# Substitutions in a nanobody against bacterial ribosomal protein uS15

The starting design is a nanobody (VHH) that sets CDR2 and CDR3 against a mostly helical face of uS15, a protein of the small bacterial ribosomal subunit.

Target sequence: MEKARKEQLIREYATHEGDTGSPEVQVALLTERINHLNEHLKEHKKDHHSRRGLLMMVGKRRGLLNYLKEHDIERYRSLIKRLGLRK

Starting design: QVQLQESGGGLVQAGGSLRLSCTTSGFISSTDVVSWFRQAPGEEREFVGAIILRYDLTDYADSVKGRFTISRDNAKNTFYLQMNSLKTEDTAVYYCAKQDDEYGGLKPENYDYWGQGTQVTVSS

Numbering runs sequentially along each chain, without an antibody scheme. In CDR2, Y55, L57 and D59 cover a largely hydrophobic target patch formed by I34, N38, L54, L55 and V58. In CDR3, Y103 rests on target L65 and L85, while its neighbours make polar contacts with target R62, N66 and K69.

All structures and outcomes here are computed predictions, and none has been confirmed by experiment. Each trial modifies the parent, meaning the best design so far.

## Trial 1: G to E at position 105

G105 in CDR3 hydrogen-bonds to target N66 through its backbone. The variant outperforms the starting design in silico and becomes the parent. E105 now lies against N66, while binder D101 loses its salt bridge to target K69 and binder E102 its backbone hydrogen bond to target R62. The added side-chain contact may outweigh these losses.

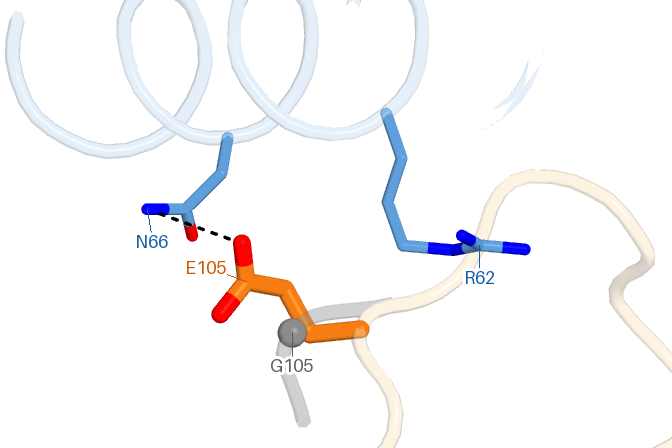
G to E at position 105, with the old residue in gray, the new one in orange, and target R62 and N66 in blue. Dashes in these pictures mark polar contacts in a single prediction; only those that persist from model to model count as bonds in the text.

## Trial 2: N to W at position 110

N110 in CDR3 has no consistent contact with the target. With tryptophan the design ranks far lower, and the parent stays. W110 reaches target K69, binder E102 gains a salt bridge to target R61, and binder Y103 hydrogen-bonds to the backbone of target R86. These gains do not explain the drop, though the bulky ring may strain the loop.

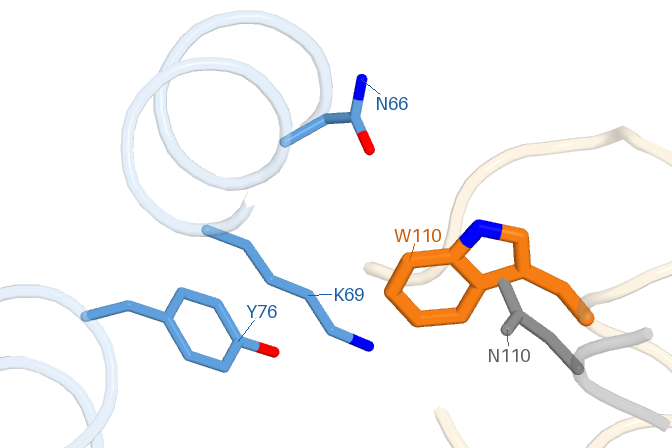
N to W at position 110, with target N66, K69 and Y76.

## Trial 3: L to F at position 106

L106 in CDR3 leans on target R62. The variant is more likely to bind, by the model, so F106 is carried forward. Its partner is still R62. A flat ring can suit an arginine side chain, which may help in this version of the loop, but no new contact accounts for the gain.

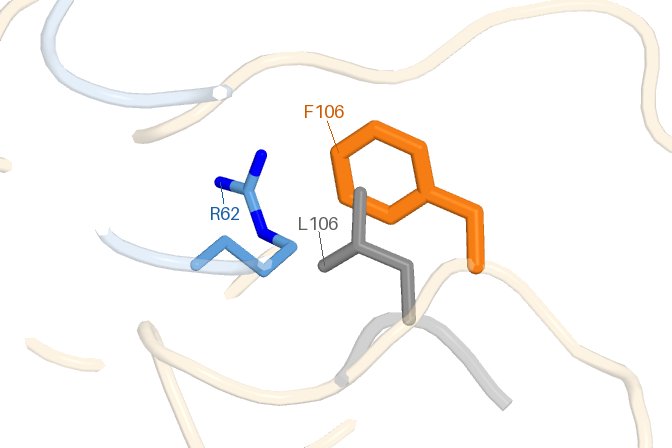
L to F at position 106, beside target R62.

## Trial 4: E to D at position 102

E102 in CDR3 only grazes target R62. The shorter acid ranks higher and joins the parent. D102 is just as peripheral, but its neighbours shift. Binder Y103 reaches target I80 and gives up a backbone hydrogen bond to target N66, while binder E105 gains contact with R62 and a hydrogen bond to N66. The benefit is probably indirect, arising from how the loop settles.

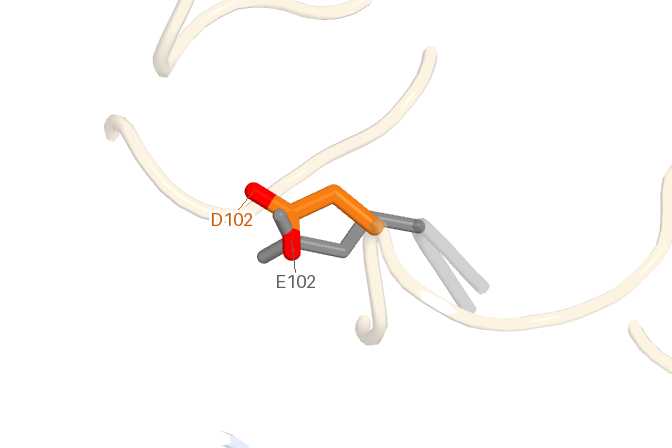
E to D at position 102, with no target residue near enough to draw.

## Trial 5: L to R at position 57

L57 in CDR2 nestles among target L54, L55 and V58. Arginine underperforms by a wide margin in silico and is discarded. The model cannot place this variant with confidence, so its contacts are unknown. A likely cause is the cost of pushing a charge into a hydrophobic patch on a target face already rich in arginine.

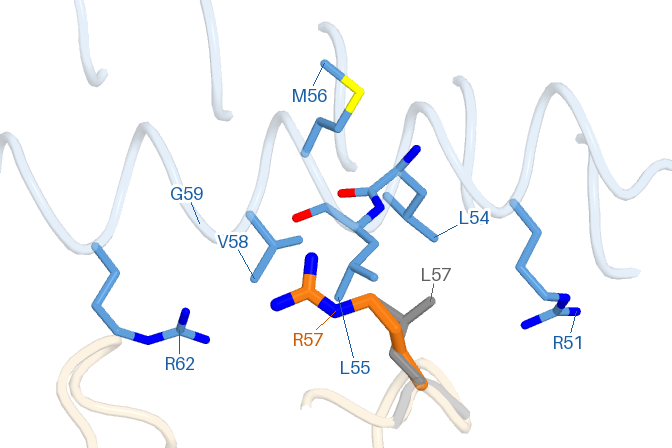
L to R at position 57, overlaid on the parent's pose, with target residues including L54, L55 and V58.

## Trial 6: Y to V at position 55

Y55 in CDR2 spans target I34, N38, L54 and V58, and hydrogen-bonds to target R61 and, through its backbone, to target R51. By the model, the valine variant is far less likely to bind, and Y55 stays. No reliable binding arrangement emerges. Valine is presumably too short to cover the patch, and it has no hydroxyl to offer R61.

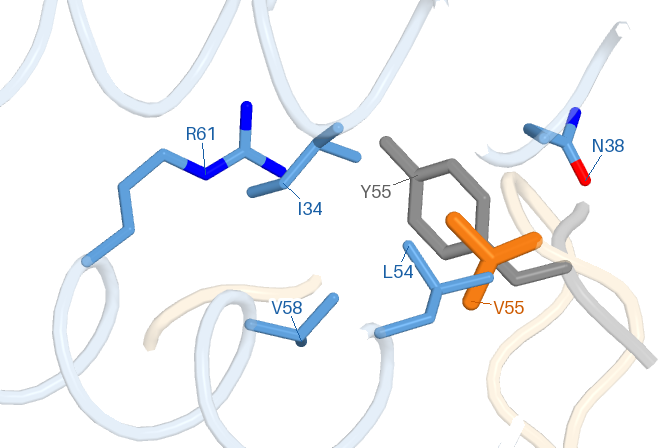
Y to V at position 55, with target I34, N38, L54, V58 and R61.

## Trial 7: F to L at position 106

Binder F106 sits against target R62, and this substitution restores leucine in a loop that now carries D102. The ranking is about the same, so the parent keeps F106. L106 also meets R62, although binder E105 loses its contact there. The earlier advantage of the ring may depend on the surrounding loop.

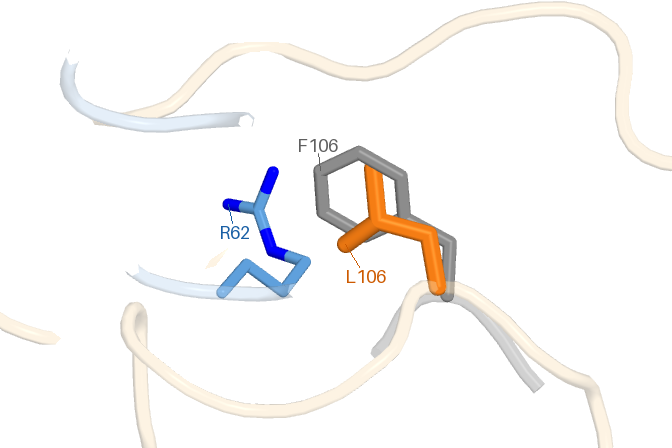
F to L at position 106, beside target R62.

## Trial 8: E to D at position 109

E109 in CDR3 makes no lasting contact with uS15. The variant ranks level with the parent and is not adopted. D109 also stays clear of the target, so shortening this acid probably leaves the interface undisturbed.

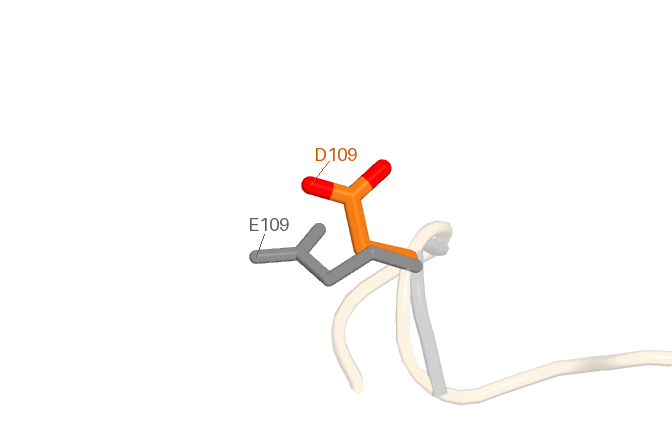
E to D at position 109, with no target residue within drawing range.

## Trial 9: D to N at position 56

D56 in CDR2 forms a backbone hydrogen bond to target R51. The amide performs much like the acid in silico, and D56 remains. N56 keeps the same bond, which suggests that the negative charge adds little despite the nearby arginine.

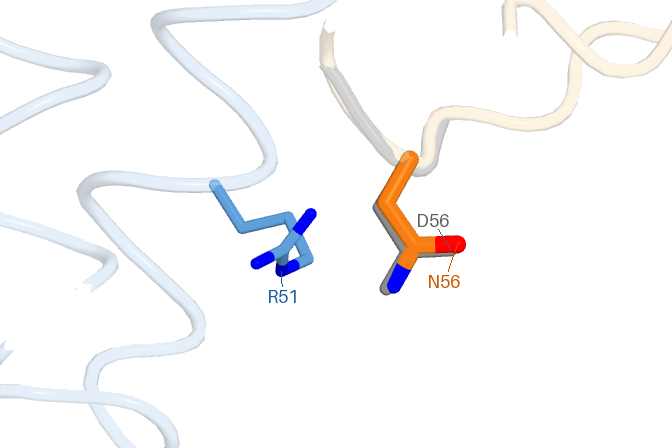
D to N at position 56, beside target R51.

## Trial 10: E to W at position 105

Binder E105 lies along target R62 and N66 and hydrogen-bonds to the latter. Tryptophan ranks lower, so E105 is retained. W105 covers target R62, G63 and N66 without that bond, while binder D102 and Y103 gain backbone hydrogen bonds to R62 and N66, respectively. This polar, positively charged stretch seems to suit a flexible acid better than a large ring.

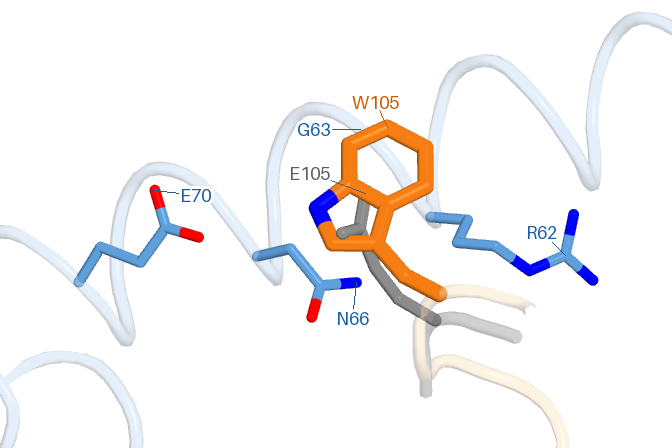
E to W at position 105, with target R62, G63, N66 and E70.

## Trial 11: Y to I at position 103

Y103 in CDR3 touches target L65, I80, L85 and R86. The variant is about as likely to bind, by the model, and the parent is unchanged. I103 keeps the hydrophobic partners and lets go of R86, so an aromatic ring appears unnecessary here.

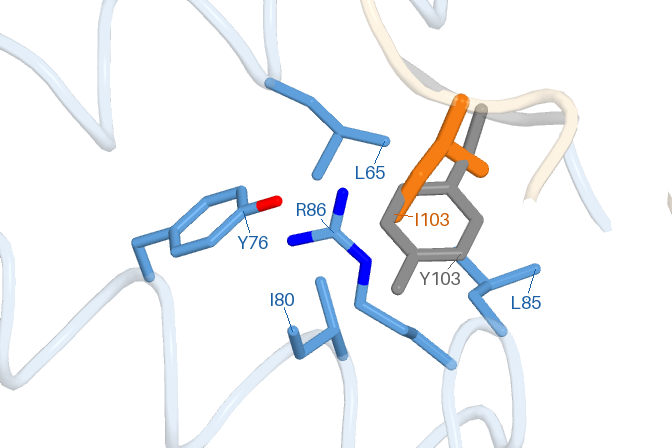
Y to I at position 103, with target L65, Y76, I80, L85 and R86.

## Trial 12: G to L at position 104

The backbone of G104 in CDR3 hydrogen-bonds to target R62. Leucine leaves the ranking essentially where it is and is not carried forward. L104 preserves the bond and adds no contact. The loop evidently has room for this side chain but draws no benefit from it.

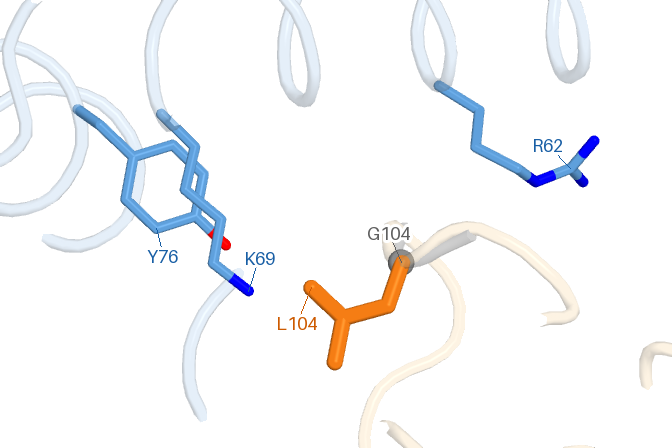
G to L at position 104, with target R62, K69 and Y76.

## Trial 13: T to V at position 58

T58 in CDR2 just brushes target L55. In silico the variant roughly matches the parent, which keeps T58. V58 is similar in shape and equally marginal to L55, suggesting that the threonine hydroxyl contributes little to the interface.

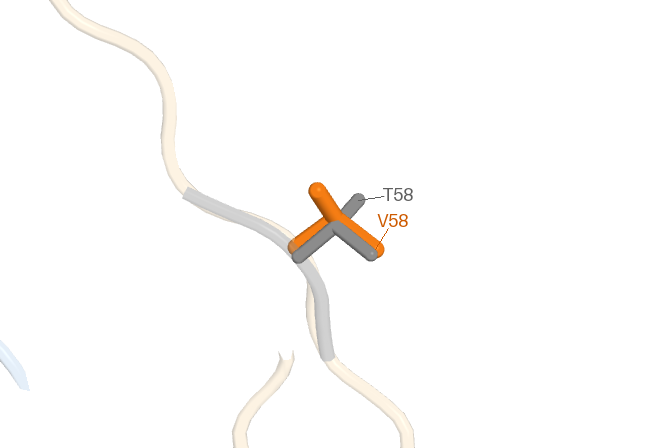
T to V at position 58, with no target residue close enough to show.

## Trial 14: K to R at position 107

K107 in CDR3 makes only glancing contact with target E70. Arginine ranks about equally, and K107 stays. R107 engages E70 no more closely, and binder E105 loses its hydrogen bond to target N66. Exchanging positive residues at the rim seems to matter little, and that bond alone is unlikely to explain the value of E105.

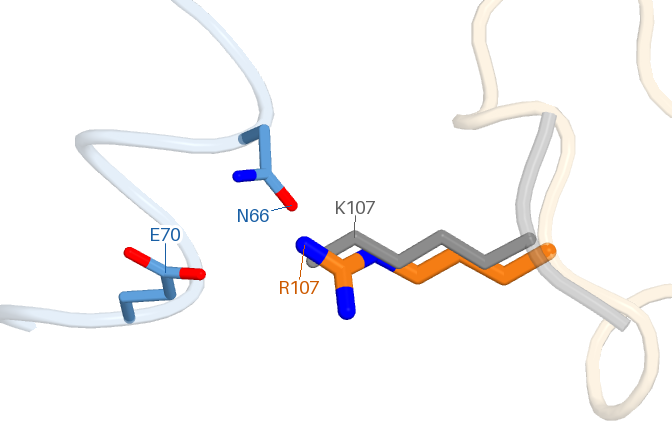
K to R at position 107, with target N66 and E70.

## Trial 15: Y to L at position 103

Binder Y103 rests among target L65, I80, L85 and R86. Leucine neither outperforms nor underperforms it appreciably in silico, so the parent stands. L103 contacts L65, I80 and L85, while binder Y55 loses its backbone hydrogen bond to target R51. As with isoleucine, an aliphatic side chain appears sufficient.

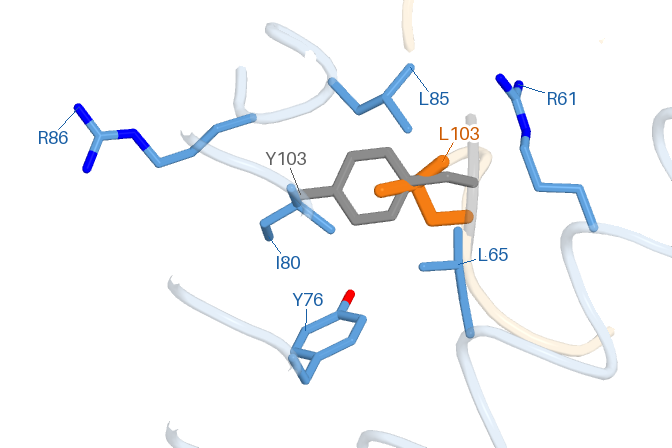
Y to L at position 103, with target residues including L65, I80, L85 and R86.

## Trial 16: G to Y at position 104

Binder G104 meets target R62 through a backbone hydrogen bond. Tyrosine makes the design less likely to bind, by the model, and glycine is kept. Y104 trades that bond for contact with target K69 and K87. Binder D102 gains a salt bridge to target R61 and a backbone hydrogen bond to R62, but binder L57 loses target V58. Since leucine is tolerated, the larger ring may be shifting the binder at the expense of CDR2.

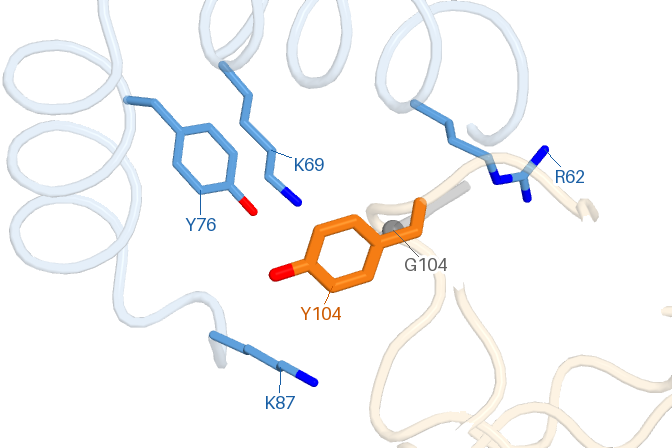
G to Y at position 104, with target R62, K69, Y76 and K87.

## Trial 17: Y to T at position 103

Binder Y103 lies across target L65, I80, L85 and R86. The threonine variant ranks alongside the parent and does not replace it. T103 retains only L65 and L85, while binder D100 forms a salt bridge with R86 and binder D101 settles against that same arginine. These additions may compensate for the smaller side chain.

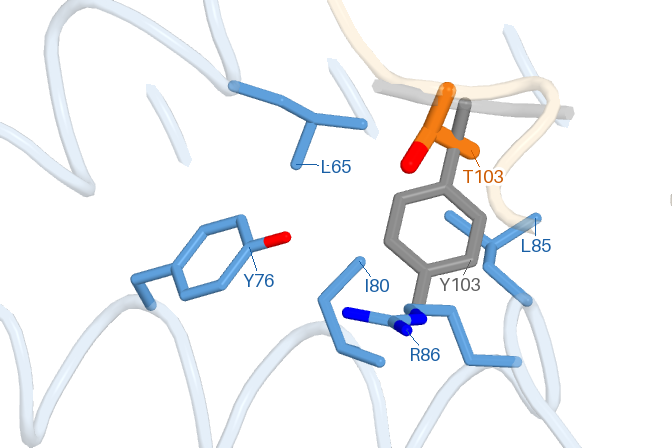
Y to T at position 103, with target L65, Y76, I80, L85 and R86.

## The final design and what uS15 wants

The best design combines G to E at position 105, L to F at position 106 and E to D at position 102. It ranks far higher than the starting design, and its interface is predicted with confidence.

Final design: QVQLQESGGGLVQAGGSLRLSCTTSGFISSTDVVSWFRQAPGEEREFVGAIILRYDLTDYADSVKGRFTISRDNAKNTFYLQMNSLKTEDTAVYYCAKQDDDYGEFKPENYDYWGQGTQVTVSS

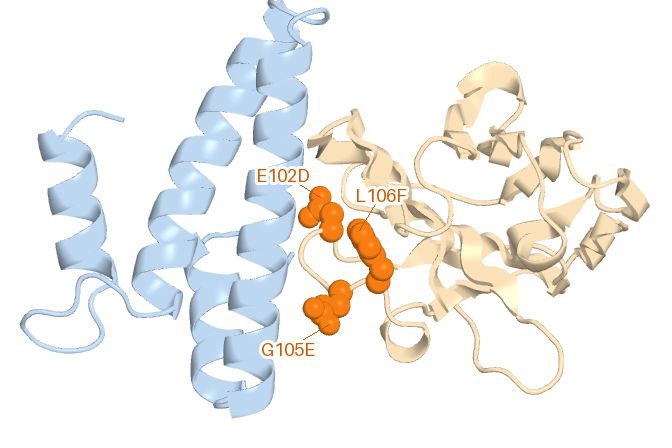
The final complex, with the target in pale blue, the binder in pale orange, and side chains that differ from the start as orange spheres.

The predictions favor a CDR2 that covers the hydrophobic patch around target L54, L55 and V58. Binder position 55 does best with tyrosine, which also hydrogen-bonds to target R61, and position 57 with nonpolar leucine, although each is compared with only one alternative.

In CDR3, the predictions favor glutamate at 105 against target R62 and N66, and the shorter acid at 102. Position 106 meets R62 about equally well with phenylalanine or leucine once D102 is present. Position 103 accepts tyrosine, isoleucine, leucine or threonine, all of which reach target L65 and L85. Conservative substitutions at binder positions 56, 58, 107 and 109 make little difference.

By the model, the choices to avoid in the binder are a small side chain like valine at 55, arginine at 57, and bulky aromatics at 104, 105 or 110, even where they add contacts.